Designing a nanobody against a PqqD family protein

The target is a PqqD family protein from a Desulfobacterales bacterium: MTLSDTTKVSVSDHTLTQNVRGETVMLNLDSECYFGLDKVGTRMWTVLCETESIQKAYETLKDRYDVAADVLRSDLVDFVEKMAGHGLLELHDK

The starting nanobody, numbered sequentially along its chain, is: QVQLVESGGGLVQPGRSLRLSCAASGYIFLFGEMAWYRQAPGKQRELVASIGYFGGADYADSVKGRFTISRDNGKNTVYLQMNSLKPEDTAVYYCNVELLDYWGQGTQVTVSS

Folding the sequences together gives this model.
């Protein structure tokens, strides 16, 4: 799927998460594997869950944190693709 | 279940190099942080290096410029390249997933002339 400004995201119903000291531990109930997010990844996850939109998440992160725009967009796209590839996020066209 | 297995330790002369590996199962490093700690006899366990996906690597002052932490997500493995080894680097080295409070069994590094 090609990511666009209309792409919506949602947390998989089969994912459990816990915040630990500003980082995130995740468990995929289907694969029974644990995953970790560092502090930056945790911020991306939190904002993605709040906004349910890649474009809105990008705008929110850019406004809240002093980050280079091209680096932020690249990192966010990579994050969403990898999280979806592991079944932790679901992508929708609207 | 999470398992961490360290390897690559040994007995070496000062000035030589070793490369430690930590292979994980049941935990996927992906975007998480991993760390190497060490404990010399009679001393407290101390952080040596840590690596995150977005946040990069951090090092203890005593090893900066000599040690390099790296990761291979495809092999789900973290490495510690230790160059210019000194006798004070002698310790048991442990890898750690602090988020889950999981530790490996450790690998002994001994630097002696």
């Amino acid at each position: 799927m090609t990511l666009s400004d209309t792409t919506k995201v949602s947390v998989s119903d089969h994912t459990l998460t816990q915040n630990v000291r500003g980082e995130t531990v995740m468990l995929n109930l289907d694969s029974e594997c644990y995953f970790g997010l560092d502090k930056v990844g945790t911020r991306m996850w939190t904002v993605l869950c709040e906004t349910e939109s890649i474009q809105k998440a990008y705008e929110t992160l850019k406004d809240r944190y002093d980050v280079a725009a091209d680096v932020l967009r690249s990192d966010l796209v990579d994050f969403v693709e990898k999280m979806a590839g592991h079944g932790l996020l679901e992508l929708h066209d609207k | 279940q999470v398992q961490l297995v360290e390897s690559g330790g040994g007995l070496v002369q000062p000035g030589r190099s070793l490369r430690l590996s930590c292979a994980a199962s049941g935990y996927i490093f992906l975007f998480g942080e991993m760390a190497w700690y060490r404990q010399a006899p009679g001393k407290q366990r101390e952080l040596v290096a840590s690596i995150g996906y977005f946040g990069g690597a951090d090092y203890a002052d005593s090893v900066k410029g000599r040690f390099t932490i790296s990761r291979d997500n495809g092999k789900n493995t973290v490495y510690l390249q230790m160059n210019s080894l000194k006798p004070e680097d002698t310790a048991v080295y442990y890898c750690n997933v602090e988020l889950l409070d999981y530790w490996g069994q450790g690998t002994q590094v001994t630097v002696s002339s």

All structures and binding outcomes here are predicted from models of the complex, not measured.

The first round tries Leu100→Phe in the nanobody's CDR3, where leucine rests against the target's Val25 and Tyr34. The substitution is predicted to destabilize the complex. No reliable pose emerges, so the cause is uncertain, though the ring may be too bulky here.

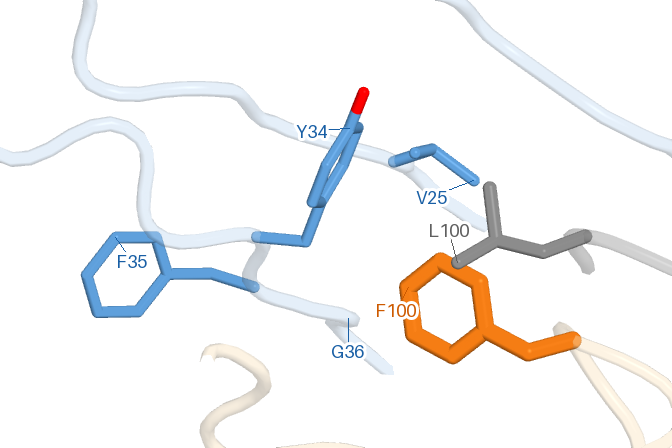
Leu100→Phe beside the target's Val25 and Tyr34, with the old side chain gray, the new one orange and target residues blue. Throughout, dashed lines are the polar contacts of just the one model drawn; the discussion ignores those that don't recur across predictions.

Next come Gly32→Gln and Glu33→Lys in CDR1, together with Phe54→Ile in CDR2. Gly32 makes a backbone hydrogen bond with the target's Gly36, and Glu33 sits near the like-charged Glu23. Phe54 bonds to Asp38 through its backbone and lies against Asp38, Val40, Gly41, Met44, Asp75 and Phe79. The trio is expected to hurt badly. Without a dependable pose or separate tests, no single substitution can be blamed.

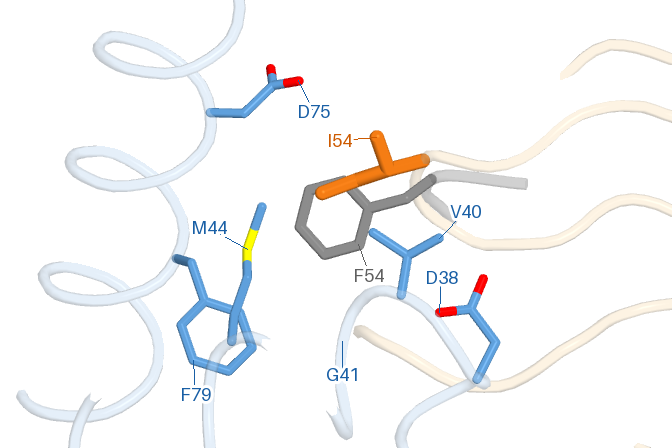
Phe54→Ile among the target's Asp38, Val40, Met44 and Phe79.

Round three tests Ile28→Val in CDR1. The isoleucine touches the target's Phe35 while its backbone pairs with Tyr34. Predicted stability hardly moves, so the starting design remains the running best. Valine keeps both interactions and also meets His86, suggesting that a shorter branched side chain can do the same job.

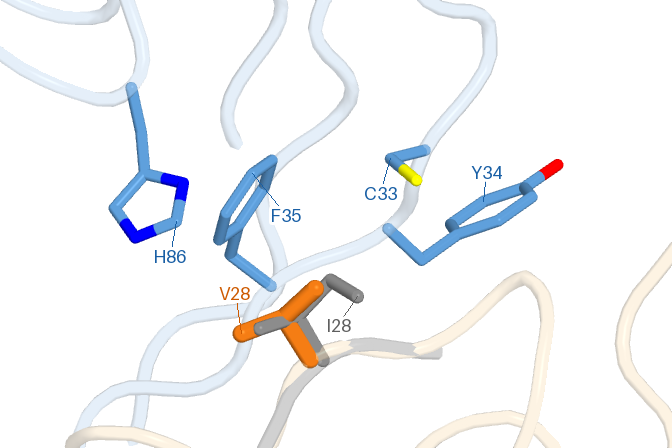
Ile28→Val near the target's Tyr34, Phe35 and His86.

In CDR3, Glu98→Gln neutralizes a residue that forms a salt bridge with the target's Arg21. This is expected to make little difference, and it is not kept. Glutamine only grazes Arg21, so the bridge apparently contributes little, as is common for ion pairs exposed to water.

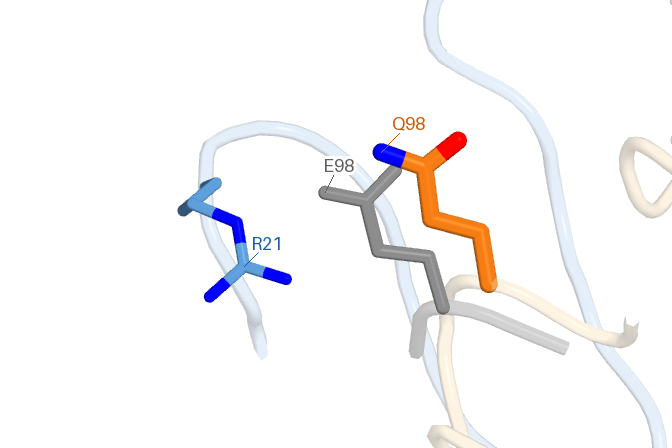
Glu98→Gln beside the target's Arg21.

Ile28→Gly removes the side chain that lies on the target's Phe35. The complex is predicted to be destabilized, and its pose is uncertain. Glycine offers no hydrophobic surface, and its flexibility may also loosen the backbone pairing with Tyr34.

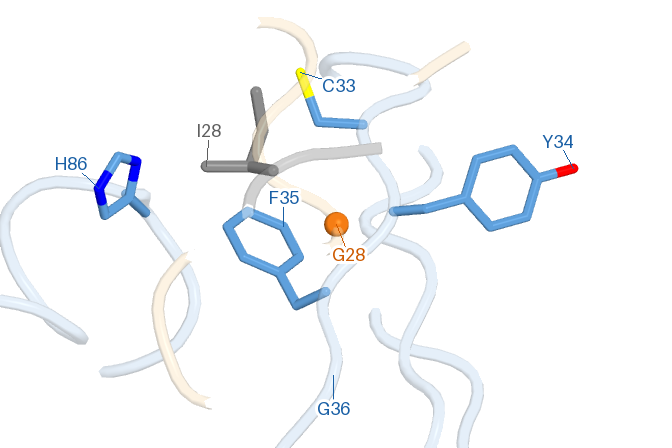
Ile28→Gly near the target's Tyr34, Phe35 and Gly36.

Further along CDR1, Leu30→Phe replaces a leucine nestled against the target's Phe35, Lys82 and His86. The swap is expected to hurt. The model cannot place this variant with confidence, but a rigid ring plausibly fits that space less well than leucine.

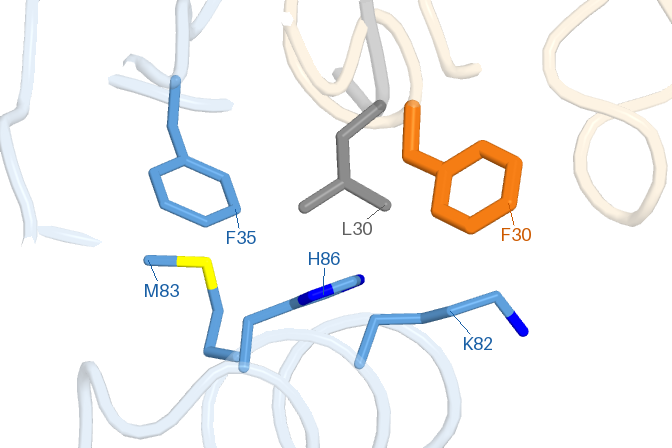
Leu30→Phe among the target's Phe35, Lys82 and His86.

Gly52→Arg alters a CDR2 residue that only brushes the target's Asp38. It is predicted to destabilize the complex severely, and no trustworthy pose results. Although arginine could in principle pair with aspartate, there may be no room for it, or the loop may depend on glycine for its shape.

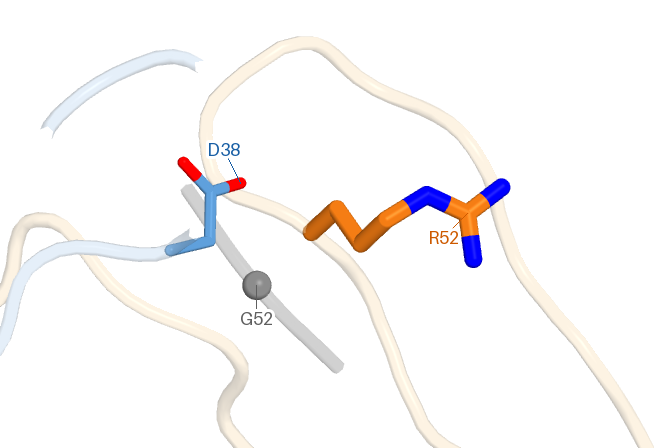
Gly52→Arg beside the target's Asp38.

Round eight combines Phe54→Tyr, Glu98→Leu and Leu99→Val. Phe54 occupies the patch around the target's Val40, Met44 and Phe79, Glu98 pairs with Arg21, and Leu99 touches Val20, Glu23 and Val25. Together the substitutions are predicted to stabilize the complex, and this becomes the running best.

Tyr54 and Val99 keep their predecessors' contacts, while Leu98 gives up the salt bridge and lightly touches the target's Glu23. The nanobody's Glu33 now presses against Glu23, and its Tyr53 loses a hydrogen bond to Asp78. Removing a negative charge near Glu23 may help, but the contacts do not clearly explain the gain, and credit belongs to the set.

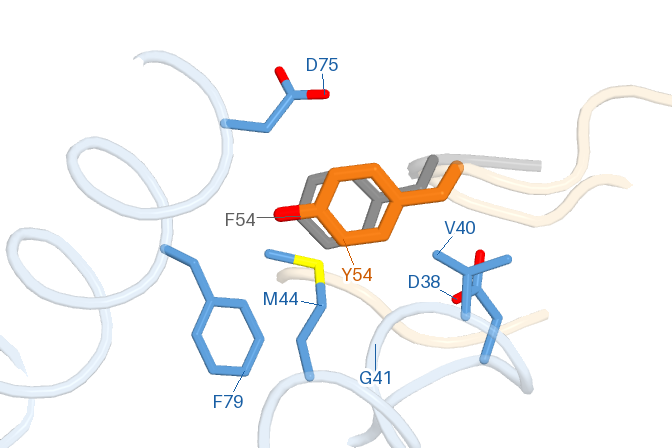
Phe54→Tyr among the target's Asp38, Val40, Met44, Asp75 and Phe79.

On that background, Glu33→Arg reverses the charge of the nanobody residue lying against the target's Glu23. The change is expected to help and joins the running best. Arginine keeps the contact and forms a salt bridge with Glu23, so a likely repulsion becomes an attraction. The nanobody's Tyr27 also gains a hydrogen bond to the backbone of the target's Gly36.

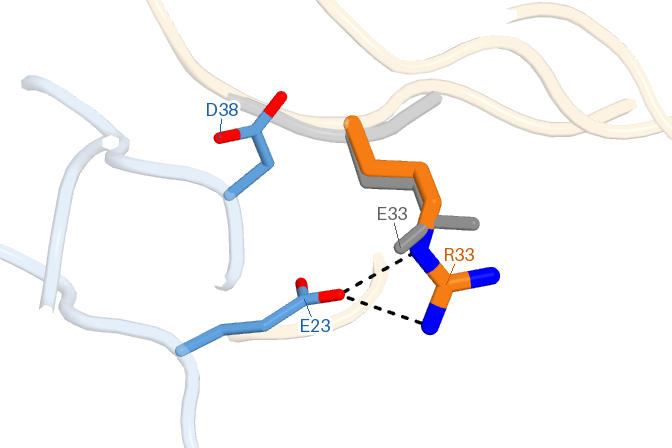
Glu33→Arg with the target's Glu23 and Asp38.

Leu30→Trp enlarges a side chain that now touches the target's Phe35 and His86. Destabilization of the complex is predicted. Tryptophan reaches Lys82 and His86 but leaves Phe35. The nanobody's Tyr27 and Phe31 lose their hydrogen bonds to Gly36 as Ile28 gains one, and Val99 slips off Val20. As with phenylalanine, the ring seems too large, here shifting the loop.

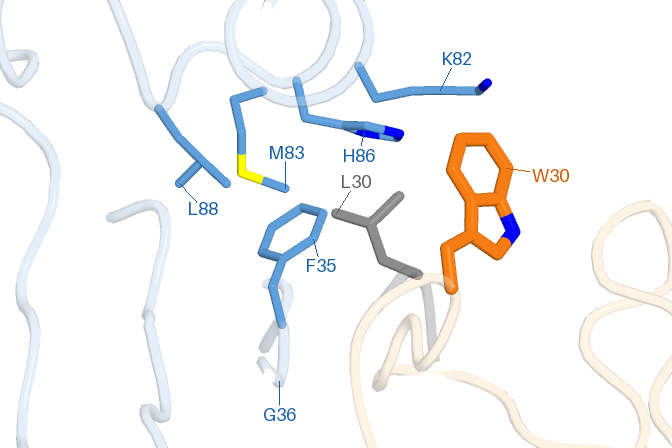
Leu30→Trp near the target's Phe35, Lys82 and His86.

Round eleven tries Phe31→Leu. This CDR1 phenylalanine sits among the target's Leu37, Phe79, Lys82 and Met83, with backbone hydrogen bonds to Gly36 and Asp38. The substitution is expected to hurt greatly, and the pose becomes unreliable. Leucine is hydrophobic too, so the site probably needs the size and flat face of the ring.

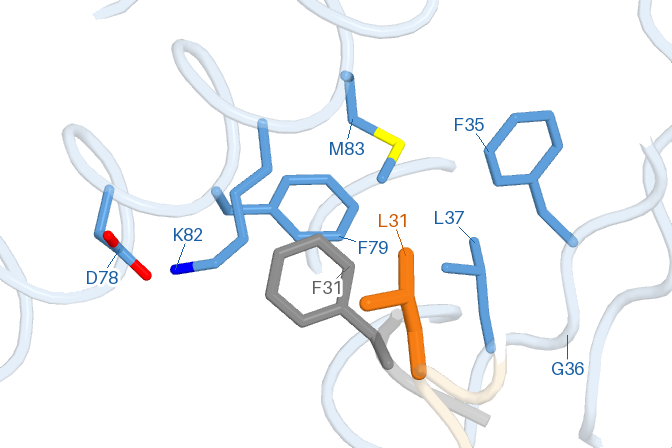
Phe31→Leu among the target's Leu37, Phe79, Lys82 and Met83.

Gly32→Ala, Tyr54→Phe and Leu100→Phe are then made together. Gly32 pairs with the target's Gly36, Tyr54 covers the patch around Val40 and Met44, and Leu100 touches Val25 and Tyr34. The combination is predicted to destabilize the complex strongly.

Ala32 keeps its hydrogen bond and presses on Gly36, Phe54 holds most of tyrosine's contacts, and Phe100 spreads onto Phe35 and Gly36. Elsewhere, Tyr27 gains contact with the target's Cys33 and Tyr53 regains its bond to Asp78. However, the nanobody's Val2 and Gly26 let go of Tyr34, and Tyr27 loses its bond to Gly36. Crowding along this target strand is a plausible cause, and Phe100 was unfavorable alone, but the three effects cannot be separated.

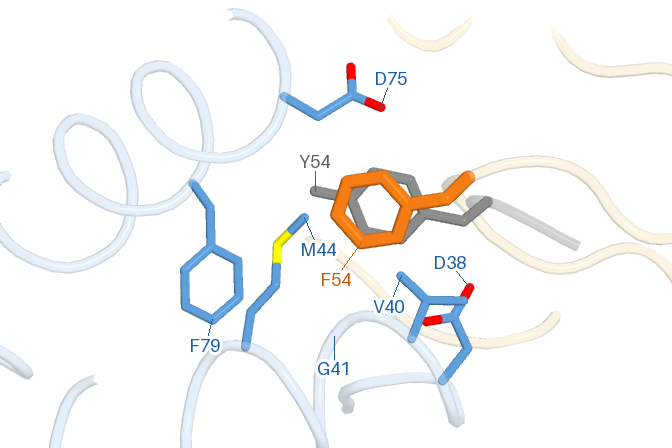
Tyr54→Phe near the target's Asp38, Val40, Met44 and Asp75.

Leu30→Pro changes the leucine beside the target's Phe35 and His86. This is expected to hurt considerably. There is no convincing pose to inspect, but proline lacks leucine's reach and restricts the backbone, which could distort the stretch of CDR1 that pairs with the target.

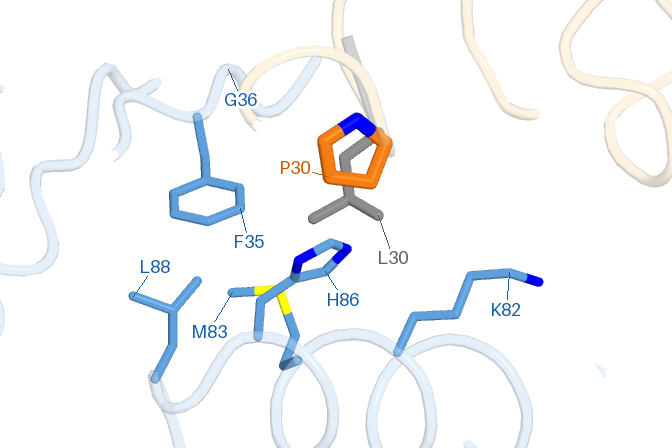
Leu30→Pro near the target's Phe35, Gly36 and His86.

Ile28→Leu swaps in an isomer of the residue that touches the target's Phe35 and pairs with Tyr34. The prediction is a sharply destabilized complex with no settled pose. Since valine is tolerated while glycine and leucine are not, branching at the beta carbon probably matters. Such side chains favor the extended backbone used in strand pairing.

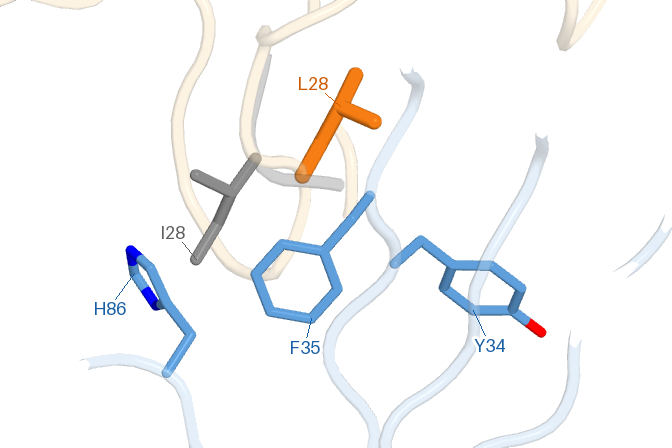
Ile28→Leu near the target's Tyr34, Phe35 and His86.

In CDR2, Gly55→Pro replaces a residue that at this stage just skims the target's Asp38. Expected stability is about the same, and the running best stands. Proline settles against Asp38 and the nanobody's Tyr53 recovers its hydrogen bond to Asp78, but these additions bring no clear benefit.

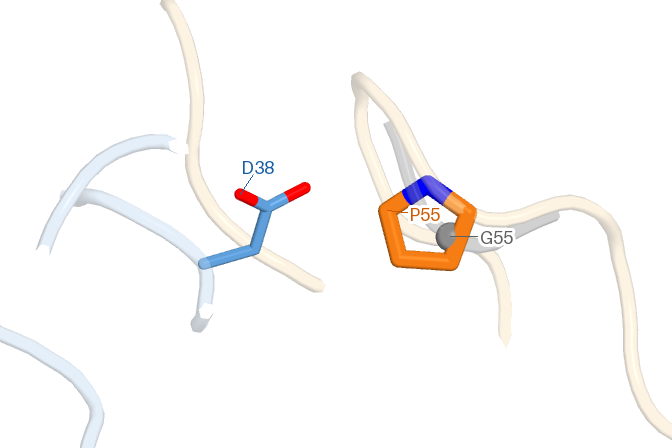
Gly55→Pro beside the target's Asp38.

Round sixteen makes Leu30→Phe, Phe31→Glu and Arg33→Pro in CDR1. Leu30 touches the target's Phe35 and His86, Phe31 fills the site by Leu37, Phe79 and Met83, and Arg33 bridges to Glu23. The set is expected to hurt heavily, and it yields no credible pose. Any of the three could contribute: Phe30 was unfavorable alone, glutamate brings charge to a largely hydrophobic site, and proline cannot form the salt bridge.

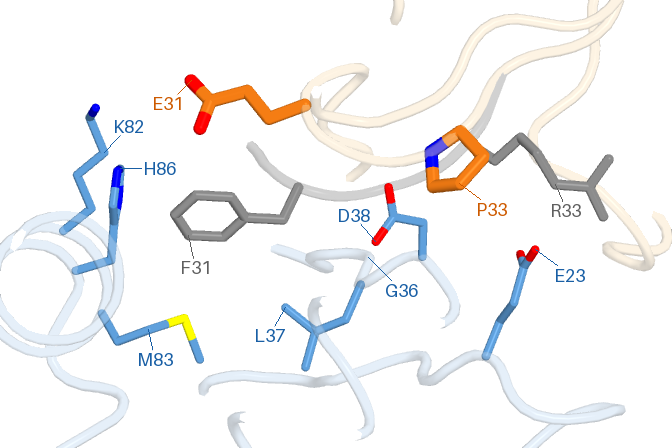
Phe31→Glu and Arg33→Pro laid onto the earlier design's pose, near the target's Glu23, Leu37, Lys82 and Met83.

Met34→Ile changes a nanobody CDR1 residue that has no steady contact with the target. It is predicted to stabilize the complex and enters the running best. Isoleucine makes no steady contact either, but Ile28 gains a backbone hydrogen bond with the target's Gly36 while Tyr27 loses its own. The contacts do not explain the gain, which may come from packing inside the nanobody that supports the loop.

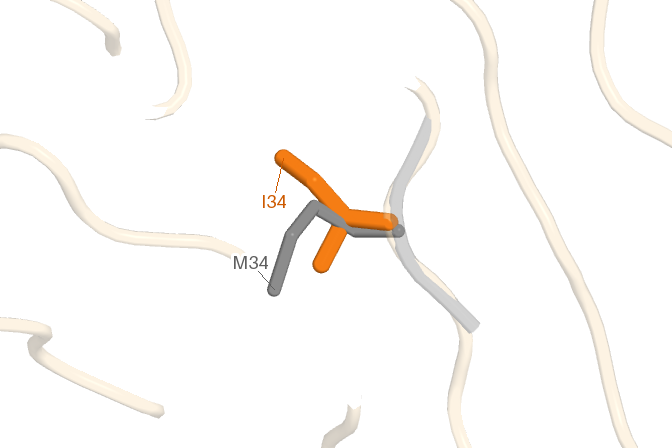
Met34→Ile, with no target residue close enough to be drawn.

The best design overall carries Glu33→Arg, Met34→Ile, Phe54→Tyr, Glu98→Leu and Leu99→Val. It is predicted to form a much more stable complex than the starting nanobody, and its interface is modeled with confidence.

Its sequence is: QVQLVESGGGLVQPGRSLRLSCAASGYIFLFGRIAWYRQAPGKQRELVASIGYYGGADYADSVKGRFTISRDNGKNTVYLQMNSLKPEDTAVYYCNVLVLDYWGQGTQVTVSS

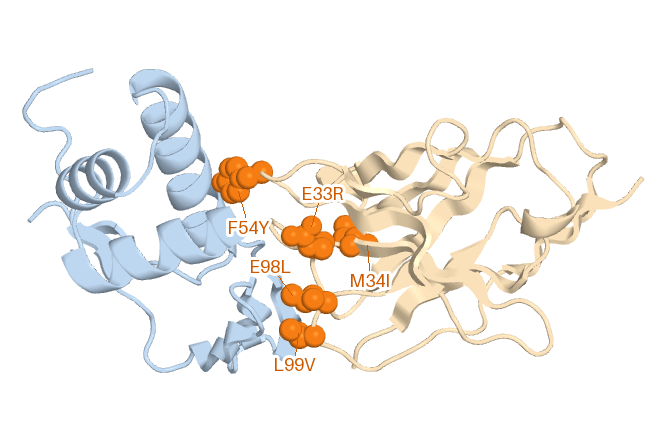
The whole final complex, with the target pale blue, the nanobody pale orange and side chains that differ from the start as orange spheres.

For this target, the predictions favor a binder whose CDR1 pairs, backbone to backbone, with the target's Tyr34, Gly36 and Asp38. Along that loop they favor a beta-branched residue at 28 and leucine at 30, both against Phe35, and phenylalanine at 31 for the site formed by Leu37, Phe79, Lys82 and Met83. Arginine at 33 complements the target's Glu23, and isoleucine is preferred to methionine at the binder's position 34.

In CDR2, the favored designs hydrogen-bond to the target's Asp38 and lay an aromatic ring at 54 over Val40, Gly41 and Met44. In CDR3, they use aliphatic side chains at 98 to 100 against Val20, Glu23, Val25 and Tyr34, and the salt bridge to Arg21 appears dispensable.

The predictions argue against rings at binder positions 30 and 100, proline at 30, glycine or leucine at 28, leucine at 31, arginine at 52 and a negative charge facing the target's Glu23. Glycine is the cautious choice at 32, although its replacements appear only alongside other substitutions. Throughout, the modeled complexes favor side chains that fit the available space and preserve CDR1's backbone pairing.